Student: The target is the protein with UniProt accession O67189: METTIFQFQKTFFTKPPKERVFVLHGEEQYLIRTFLSKLKEKYGENYTVLWGDEISEEEFYTALSETSIFGGSKEKAVVIYNFGDFLKKLGRKKKEKERLIKVLRNVKSNYVFIVYDAKLQKQELSSEPLKSVASFGGIVVANRLSKERIKQLVLKKFKEKGINVENDALEYLLQLTGYNLMELKLEVEKLIDYASEKKILTLDEVKRVAFSVSENVNVFEFVDLLLLKDYEKALKVLDSLISFGIHPLQIMKILSSYALKLYTLKRLEEKGEDLNKAMESVGIKNNFLKMKFKSYLKANSKEDLKNLILSLQRIDAFSKLYFQDTVQLLRDFLTSRLEREVVKNTSHGG

The starting binder is a nanobody, numbered sequentially along its chain: QVQLQESGGGLVQPGGSLRLSCAASGFTFSSYEMSWVRQAPGEGREWVSYISDSGGYTYYADSVKGRFTIARDNVKNTLYLLMDSLKSDDTAVYYCAKEDYSWDYSGYFDYWGQGTQVTVSS

Here is the predicted structure of the unmutated complex.
């Protein structure tokens, strides 16, 4: 059988199917993790984890065939990680694959969950042993929910709690989390607690309360601080991004994109184009982003943006041609800008 | 408003075939998973079959696997259940059900049709 993780979770925990072996795969690993957490809660001490890269063939087959001695006839849930590595140990020998398929087909007392950390391609699903598992067991996919379904889920949750969320606040929250299911769930629950008395959420309130540690959030916060010339806070956020393992290329991509859009908007304003229309022409259609870009345009002259673009191009070139540390180049850039701001402020305050 | 209207039920001999249809309106049909659910006289509701929004994934209760086929037409906003090799145990009111997700990301049914009667008797 083939199904989605949403359908499978619904049926497995109420009236489980007769099949005993399931493959879990997909792009949305958080949904698989959620299912396995519920599975562990249900099975307790009868929940067993096998690591395909660490376990021998004999131990693997023993674990699949083992009936529970603890608790008498109680079934077990056997969860297998790194099954691809286990398959590599078997090699290309036809007899070993046939044995594996036979053992999996004959699982009677236990449930077996083969967990992949990515979405499997159709070619892999059509190959043994997974082709056979599809016939006597099941293939369960954890696909991403569409952005529209995620938006409706969030909106429904706020309405369920009687909370009125402004449209720009909702769009900000979705962009802030990058439509990431784990981050979104945490942030929405915090916002519900915050708005439990007022029953209203504005953009400013979401900005204050929805403070996420997600990788996407931290990168946009860094870009925001940099473009608003808060170089001291930008340096702190940059250090946080690196400590969380954010790739410097992602930071450079987002910052460069914003800088180029802002420079283009300055040029279009000089030609007399309506700013709102100009923003849409460079792909800025969301009202929240339009408001943020208006702030960035106010904070940065055309010369500021030109210099930023040239600096980013230099950082990118030095990273690629001379193998210099992109993070250190960004730090040096921000430190230089911070030092200029200190000099400027003491001269004007003077 | 969400509306689901089933049709195609009737009286059939054992071993016969029926095709049920469900016309959907009031929502973006192609964005939602759909299910068939049945209720036999004096019994609770029994889930029968599921289809993903694109139609790429289908799933069947053991009692109907191999005999029933679920399908959808996202252009005509119509859900189908092709029932073959019908048995007396298949006698029930068949409902079309729209699926959604709870906040904990588990599926549930948020809207139901009025149902269509299927009777399998000699």
């Amino acid at each position: 059988m083939e199904t989605t993780i949403f359908q499978f979770q619904k049926t497995f925990f109420t009236k489980p199917p007769k099949e005993r072996v399931f493959v879990l795969h997909g792009e949305e690993q958080y949904l698989i993790r959620t299912f396995l957490s519920k599975l562990k809660e249900k099975y307790g001490e009868n929940y067993t984890v096998l690591w395909g890269d660490e376990i021998s063939e004999e131990e693997f087959y023993t674990a699949l065939s083992e009936t529970s001695i603890f608790g008498g006839s109680k079934e077990k849930a056997v969860v297998i990680y790194n099954f691809g590595d286990f398959l590599k140990k078997l090699g290309r020998k036809k007899k070993e694959k046939e044995r594996l398929i036979k053992v999996l087909r004959n699982v009677k007392s236990n449930y077996v969950f083969i967990v992949y950390d990515a979405k499997l391609q159709k070619q892999e699903l059509s190959s043994e042993p997974l082709k056979s598992v599809a016939s006597f067991g099941g293939i369960v996919v954890a696909n991403r929910l569409s952005k529209e379904r995620i938006k409706q889920l969030v909106l429904k949750k706020f309405k369920e709690k009687g909370i009125n969320v402004e449209n720009d606040a909702l769009e900000y929250l979705l962009q802030l989390t990058g439509y990431n299911l784990m981050e979104l769930k945490l942030e929405v629950e915090k916002l519900i607690d915050y708005a439990s008395e007022k029953k209203i959420l504005t953009l400013d309130e979401v900005k204050r309360v929805a403070f996420s540690v997600s990788e996407n959030v931290n990168v946009f916060e860094f870009v925001d601080l940099l473009l608003l010339k808060d170089y001291e806070k930008a340096l702190k956020v940059l250090d946080s991004l690196i400590s969380f393992g954010i790739h410097p290329l992602q930071i450079m991509k987002i910052l460069s994109s914003y800088a180029l859009k802002l420079y283009t908007l300055k040029r279009l304003e000089e030609k007399g184009e309506d700013l709102n229309k100009a923003m849409e022409s460079v792909g800025i259609k969301n009202n929240f982003l339009k408001m943020k870009f208006k702030s960035y345009l106010k904070a940065n002259s055309k010369e500021d943006l030109k210099n930023l673009i040239l600096s980013l191009q230099r950082i990118d070139a030095f990273s690629k041609l001379y193998f210099q540390d992109t993070v250190q180049l960004l730090r040096d850039f921000l430190t230089s800008r911070l030092e200029r701001e200190v000099v400027k402020n003491t001269s004007h305050g003077g | 408003q969400v509306q689901l209207q089933e049709s195609g039920g009737g009286l059939v001999q054992p071993g016969g075939s029926l095709r049920l249809s469900c016309a959907a309106s009031g929502f973006t049909f192609s964005s939602y998973e759909m299910s068939w659910v049945r209720q036999a006289p004096g019994e609770g509701r029994e889930w029968v079959s599921y289809i993903s929004d694109s139609g790429g994934y289908t799933y069947y209760a053991d009692s109907v696997k191999g005999r029933f086929t679920i399908a959808r037409d996202n252009v005509k906003n119509t859900l189908y259940l092709l029932m073959d090799s019908l048995k007396s145990d298949d006698t029930a009111v068949y409902y079309c059900a729209k699926e959604d997700y709870s906040w904990d990301y588990s599926g549930y049914f948020d809207y139901w049709g009025q149902g269509t009667q299927v009777t399998v008797s000699s």

How does it sit?

Tutor: Every structure and binding outcome here is computed, not measured. The binder's CDR3 lies against helices: W103 touches target L153, V154, K157, K185 and V188, Y105 meets target Y30, L31, L153 and L181, and Y101 rests on target F6, L145 and R149. Acidic binder residues pair with target K10, R149 and K156, while CDR2 tyrosines cover the target's N-terminal stretch.

Student: What comes of changing the binder's S to Y at position 31, Y to S at 50, W to Y at 103 and S to L at 106?

Tutor: This variant is predicted to bind worse than its parent, the starting design. It has no reliable pose, so losing the tryptophan's broad contact is only a possible cause.

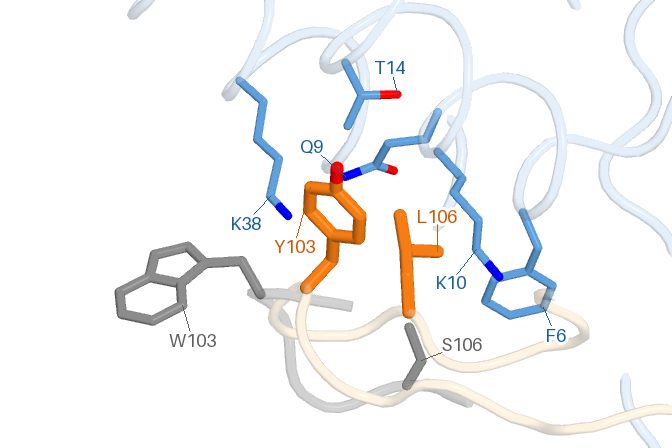
W to Y at 103 and S to L at 106 near target F6, Q9 and K38, with old side chains gray, new ones orange and target residues blue. Only one of the repeated predictions is pictured each time, with dashes for its possible hydrogen bonds; the text goes by what most predictions agree on, which may be fewer bonds.

Student: And Y to S at positions 50, 57 and 108, S to D at 102 and Y to F at 105?

Tutor: Predicted affinity increases, making this the parent. Binder F105 keeps the tyrosine's largely hydrophobic neighbours, which may suit a ring without a hydroxyl. Its backbone hydrogen-bonds to target Q9, while the bond to target L181 goes. The serines give up contacts and binder D102 only grazes the target, so the gain is hard to assign.

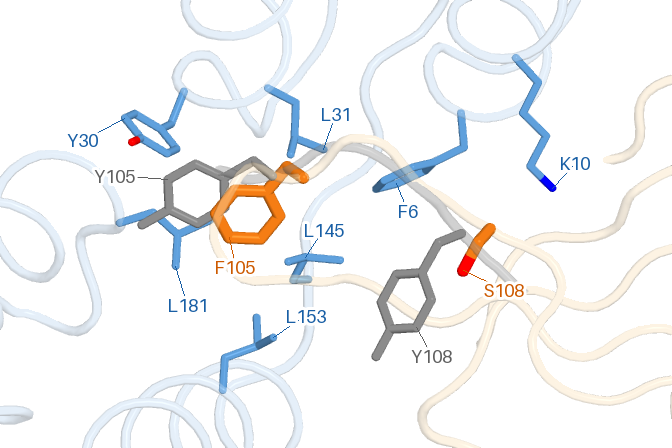
Y to F at 105 and Y to S at 108, with target K10, Y30, L31 and L181.

Student: What about S to K at position 31, S to R at 57 and S to Y at 108?

Tutor: That comes out behind in the prediction, with no dependable pose. In the parent, positions 31 and 57 lie near target R149 and K119 respectively, so added positive charges may be repelled.

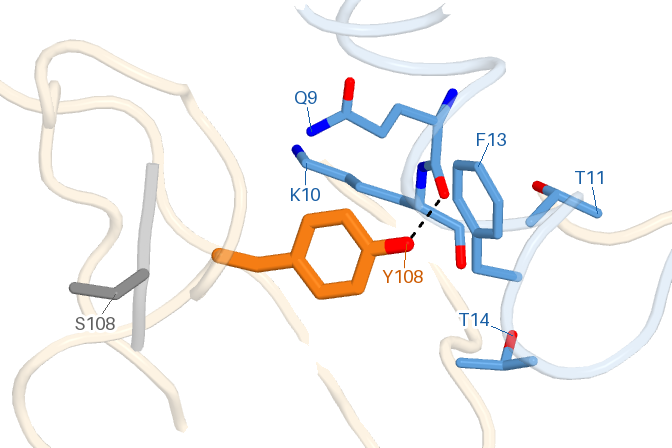
S to Y at 108, with target Q9, K10 and F13.

Student: Suppose we take S to Y at position 31, D to Y at 100, D to W at 104 and S to E at 106?

Tutor: It is expected to be a far weaker binder. Its placement is uncertain, but tryptophan cannot keep binder D104's salt bridge to target K38, and bulky rings may suit this basic surface poorly.

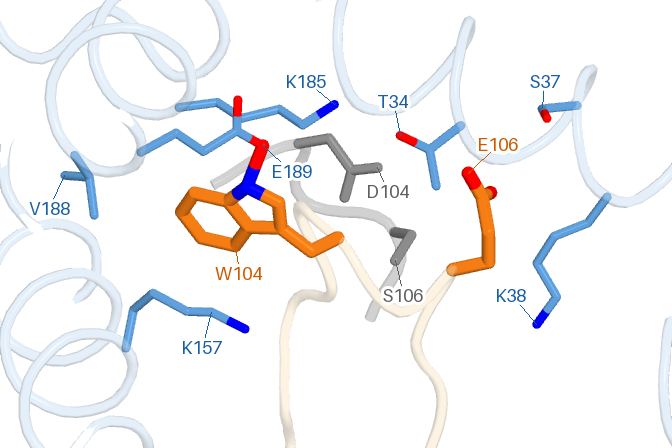
D to W at 104 and S to E at 106, with target K38, K157 and K185.

Student: How about E to D at position 33, S to H at 57 and S to E at 108?

Tutor: Predicted affinity is about unchanged, and the parent stays. Binder D33 loses the glutamate's contact with target T4, H57 only brushes target K119 and N143, and binder E108 finds no steady partner.

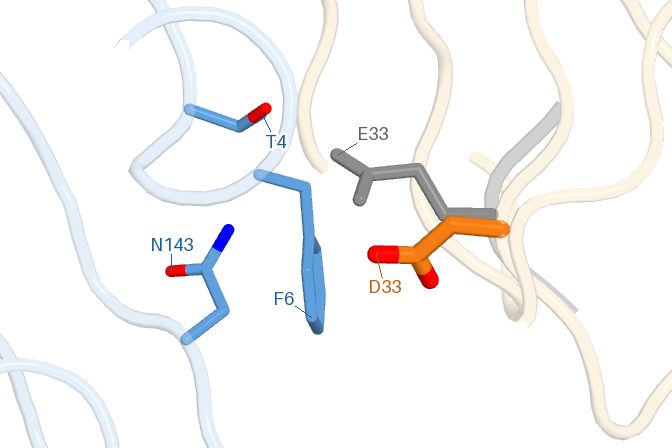
E to D at 33, with target T4, F6 and N143.

Student: And E to W at position 33, S to Y at 108 and Y to H at 111?

Tutor: Predicted affinity decreases. Tryptophan may be too bulky where CDR1 meets target T4, but without a trustworthy pose that remains a guess.

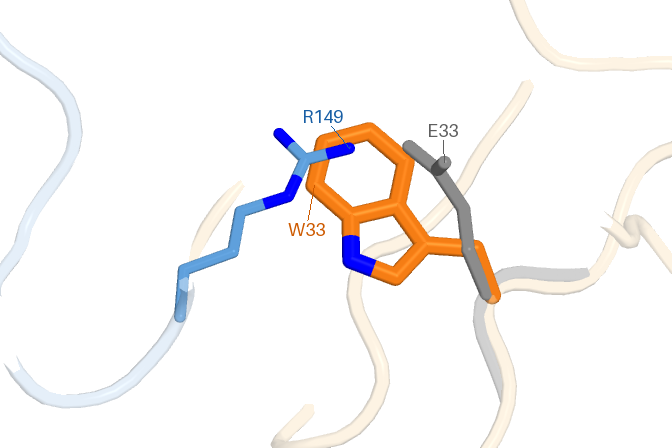
E to W at 33, with target R149.

Student: What does E to D at position 33 do alongside S to Y at 57?

Tutor: It comes out roughly level in the prediction, so neither is kept. The restored tyrosine hydrogen-bonds to target E2 and lies against target T3, T4 and V141. However, the binder shifts and its framework W47 loses target T3 and Q7, perhaps cancelling the gain.

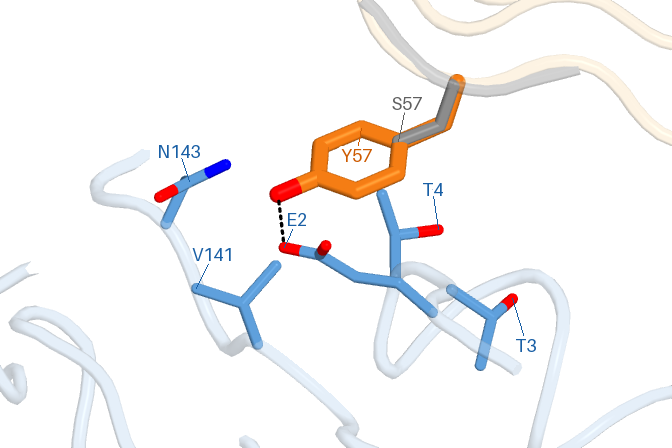
S to Y at 57, with target E2, T3, T4 and V141.

Student: What about E to D at position 33, S to Y at 50 and 108, and Y to H at 111?

Tutor: This variant is predicted to bind far better and becomes the parent. Binder D33 forms a salt bridge with target R149, and Y50 in CDR2 covers target T4 and hydrogen-bonds to target N143. Binder Y108 touches lightly and H111 has no steady contact. Elsewhere, binder K65 and D104 gain salt bridges to target E2 and K185. Since D33 brought no gain in earlier combinations, it may need a partner such as Y50.

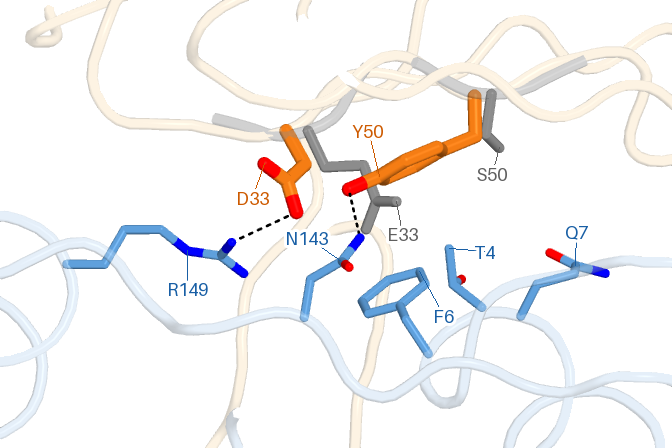
E to D at 33 and S to Y at 50, with target T4, N143 and R149.

Student: And S to T at position 106 with G to S at 107?

Tutor: That pair falls far behind in the prediction. Threonine keeps the hydrogen bond to target K38, but binder D33 loses target R149, and binder S31 loses target S146 and E148. Glycine permits backbone shapes that other residues resist, so replacing it may alter how CDR3 seats the binder.

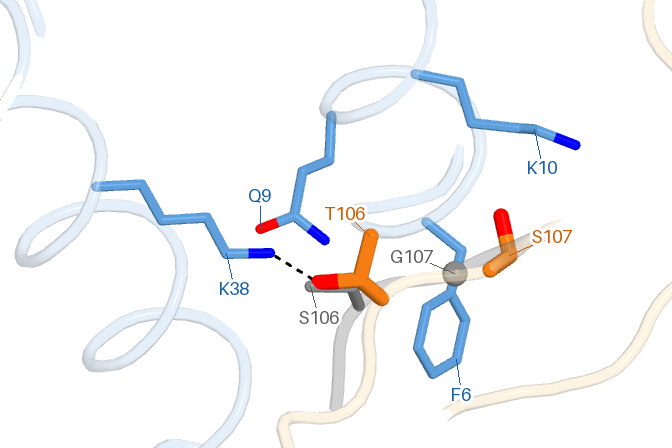
S to T at 106 and G to S at 107, with target F6, K10 and K38.

Student: How do D to M at position 33, S to E at 57 and G to A at 107 fare?

Tutor: Predicted affinity decreases sharply. Binder M33 and A107 both rest on target F6, and E57 pairs with target K119, but position 33's salt bridge to target R149 is gone. The new contacts apparently cannot make up for losing that charge, the glycine, or both.

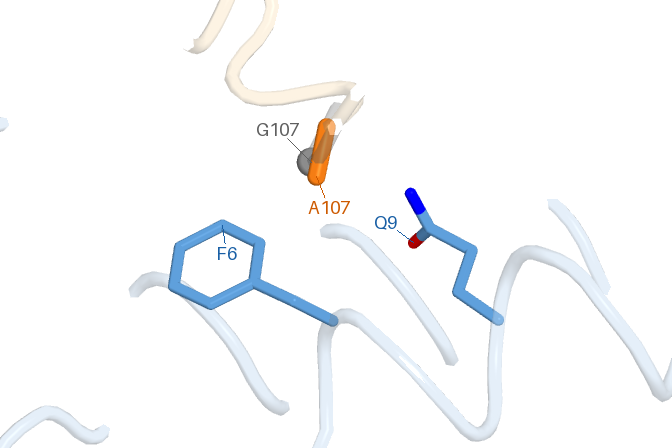
G to A at 107, with target F6 and Q9.

Student: And D to M at position 33 alone?

Tutor: It is predicted to bind far worse, and no convincing pose emerges. This isolates the substitution: the aspartate matters in this parent, probably because a neutral side chain cannot replace its pairing with target R149.

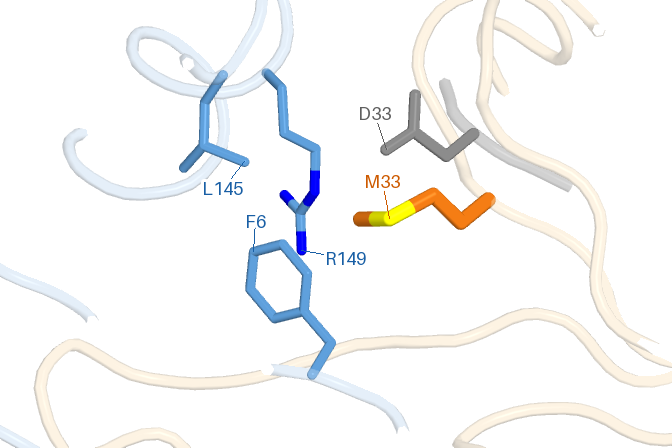
D to M at 33, with target F6, L145 and R149.

Student: What about D to E at position 100, Y to F at 101 and S to T at 106?

Tutor: The variant is expected to be a weaker binder. Its E100 gains a salt bridge to target R149, and T106 hydrogen-bonds to target Q9 as well as K38. Binder F101 trades target L31 for L153, while hydrogen bonds to target S146 and N143 disappear elsewhere. These mixed changes do not clearly explain the decline.

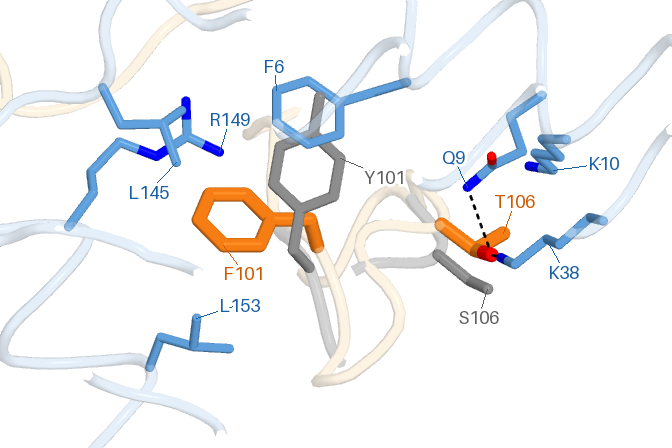
Y to F at 101 and S to T at 106, with target F6, Q9, K38 and L153.

Student: And S to E at position 57, D to E at 100 and S to T at 106?

Tutor: This comes out ahead in the prediction and is carried forward. Where serine only skimmed target N143, binder E57 hydrogen-bonds to it and forms a salt bridge with target K119. Binder E100, longer than aspartate, turns a glancing contact with target R149 into a salt bridge, and T106 still bonds to target K38. The previous variant shared E100 and T106, so the difference between them lies in adding E57, keeping Y101, or both.

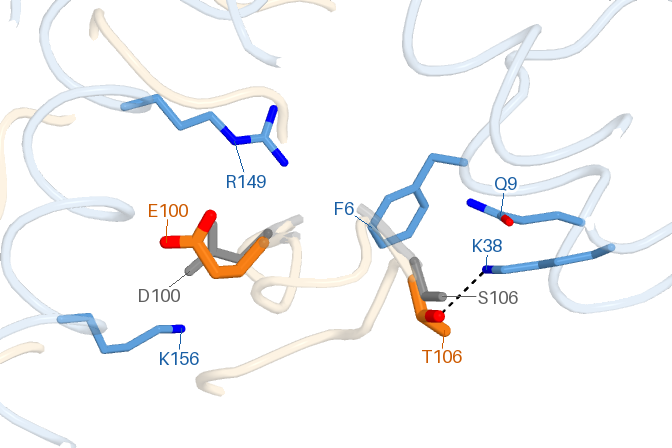
D to E at 100 and S to T at 106, with target K38, R149 and K156.

Student: What of K to R at position 98, E to D at 100 and G to A at 107?

Tutor: Predicted affinity decreases greatly. Binder R98, like the lysine, has no steady partner. Binder D100 pairs with target R149 and K156, and A107 presses on target F6, but binder D33 loses its salt bridge. That bridge is absent in every variant replacing G107, which casts suspicion on the glycine's loss, though it is never tested alone.

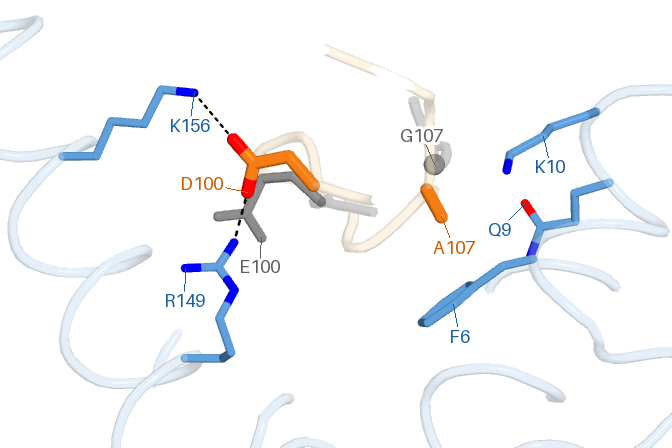
E to D at 100 and G to A at 107, with target F6, R149 and K156.

Student: Which design is best overall?

Tutor: The variant that added E57, E100 and T106 together, which is predicted to bind far better than the start. It also inherits D33, D102, F105 and H111, with Y50 and Y108 restored.

Its sequence is: QVQLQESGGGLVQPGGSLRLSCAASGFTFSSYDMSWVRQAPGEGREWVSYISDSGGETYYADSVKGRFTIARDNVKNTLYLLMDSLKSDDTAVYYCAKEEYDWDFTGYFDHWGQGTQVTVSS

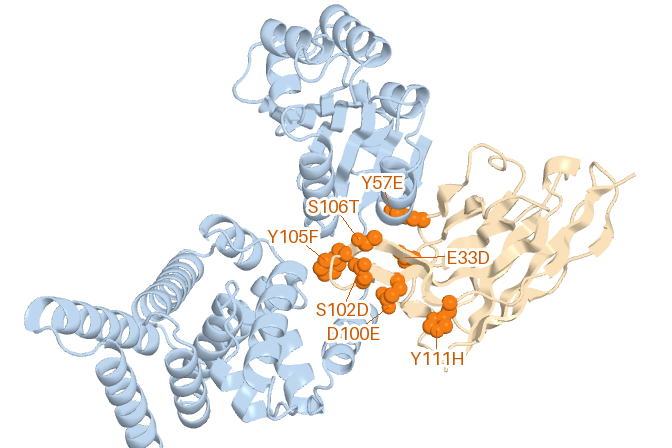
The final complex, with the target pale blue, the binder pale orange and side chains that differ from the start as orange spheres.

Student: So what does this target want from a binder?

Tutor: The predictions favor an aromatic CDR3 core surrounded by acids. Binder Y101, W103 and F105 cover the hydrophobic surface around target F6, L31, L153 and V188, while binder Y50 and Y59 lie on the target's N-terminal strand. Binder D33 and E100 pair with target R149, E57 with target K119, and D104 with target K185. A small hydroxyl side chain at binder position 106 reaches target K38.

The clearest thing to avoid is replacing the binder's acid at 33 with a hydrophobic residue. The predictions also lean against replacing glycine at 107, adding positive charge at 31 and 57, or putting bulky rings at 100 and 104, although those lessons rest on combined substitutions.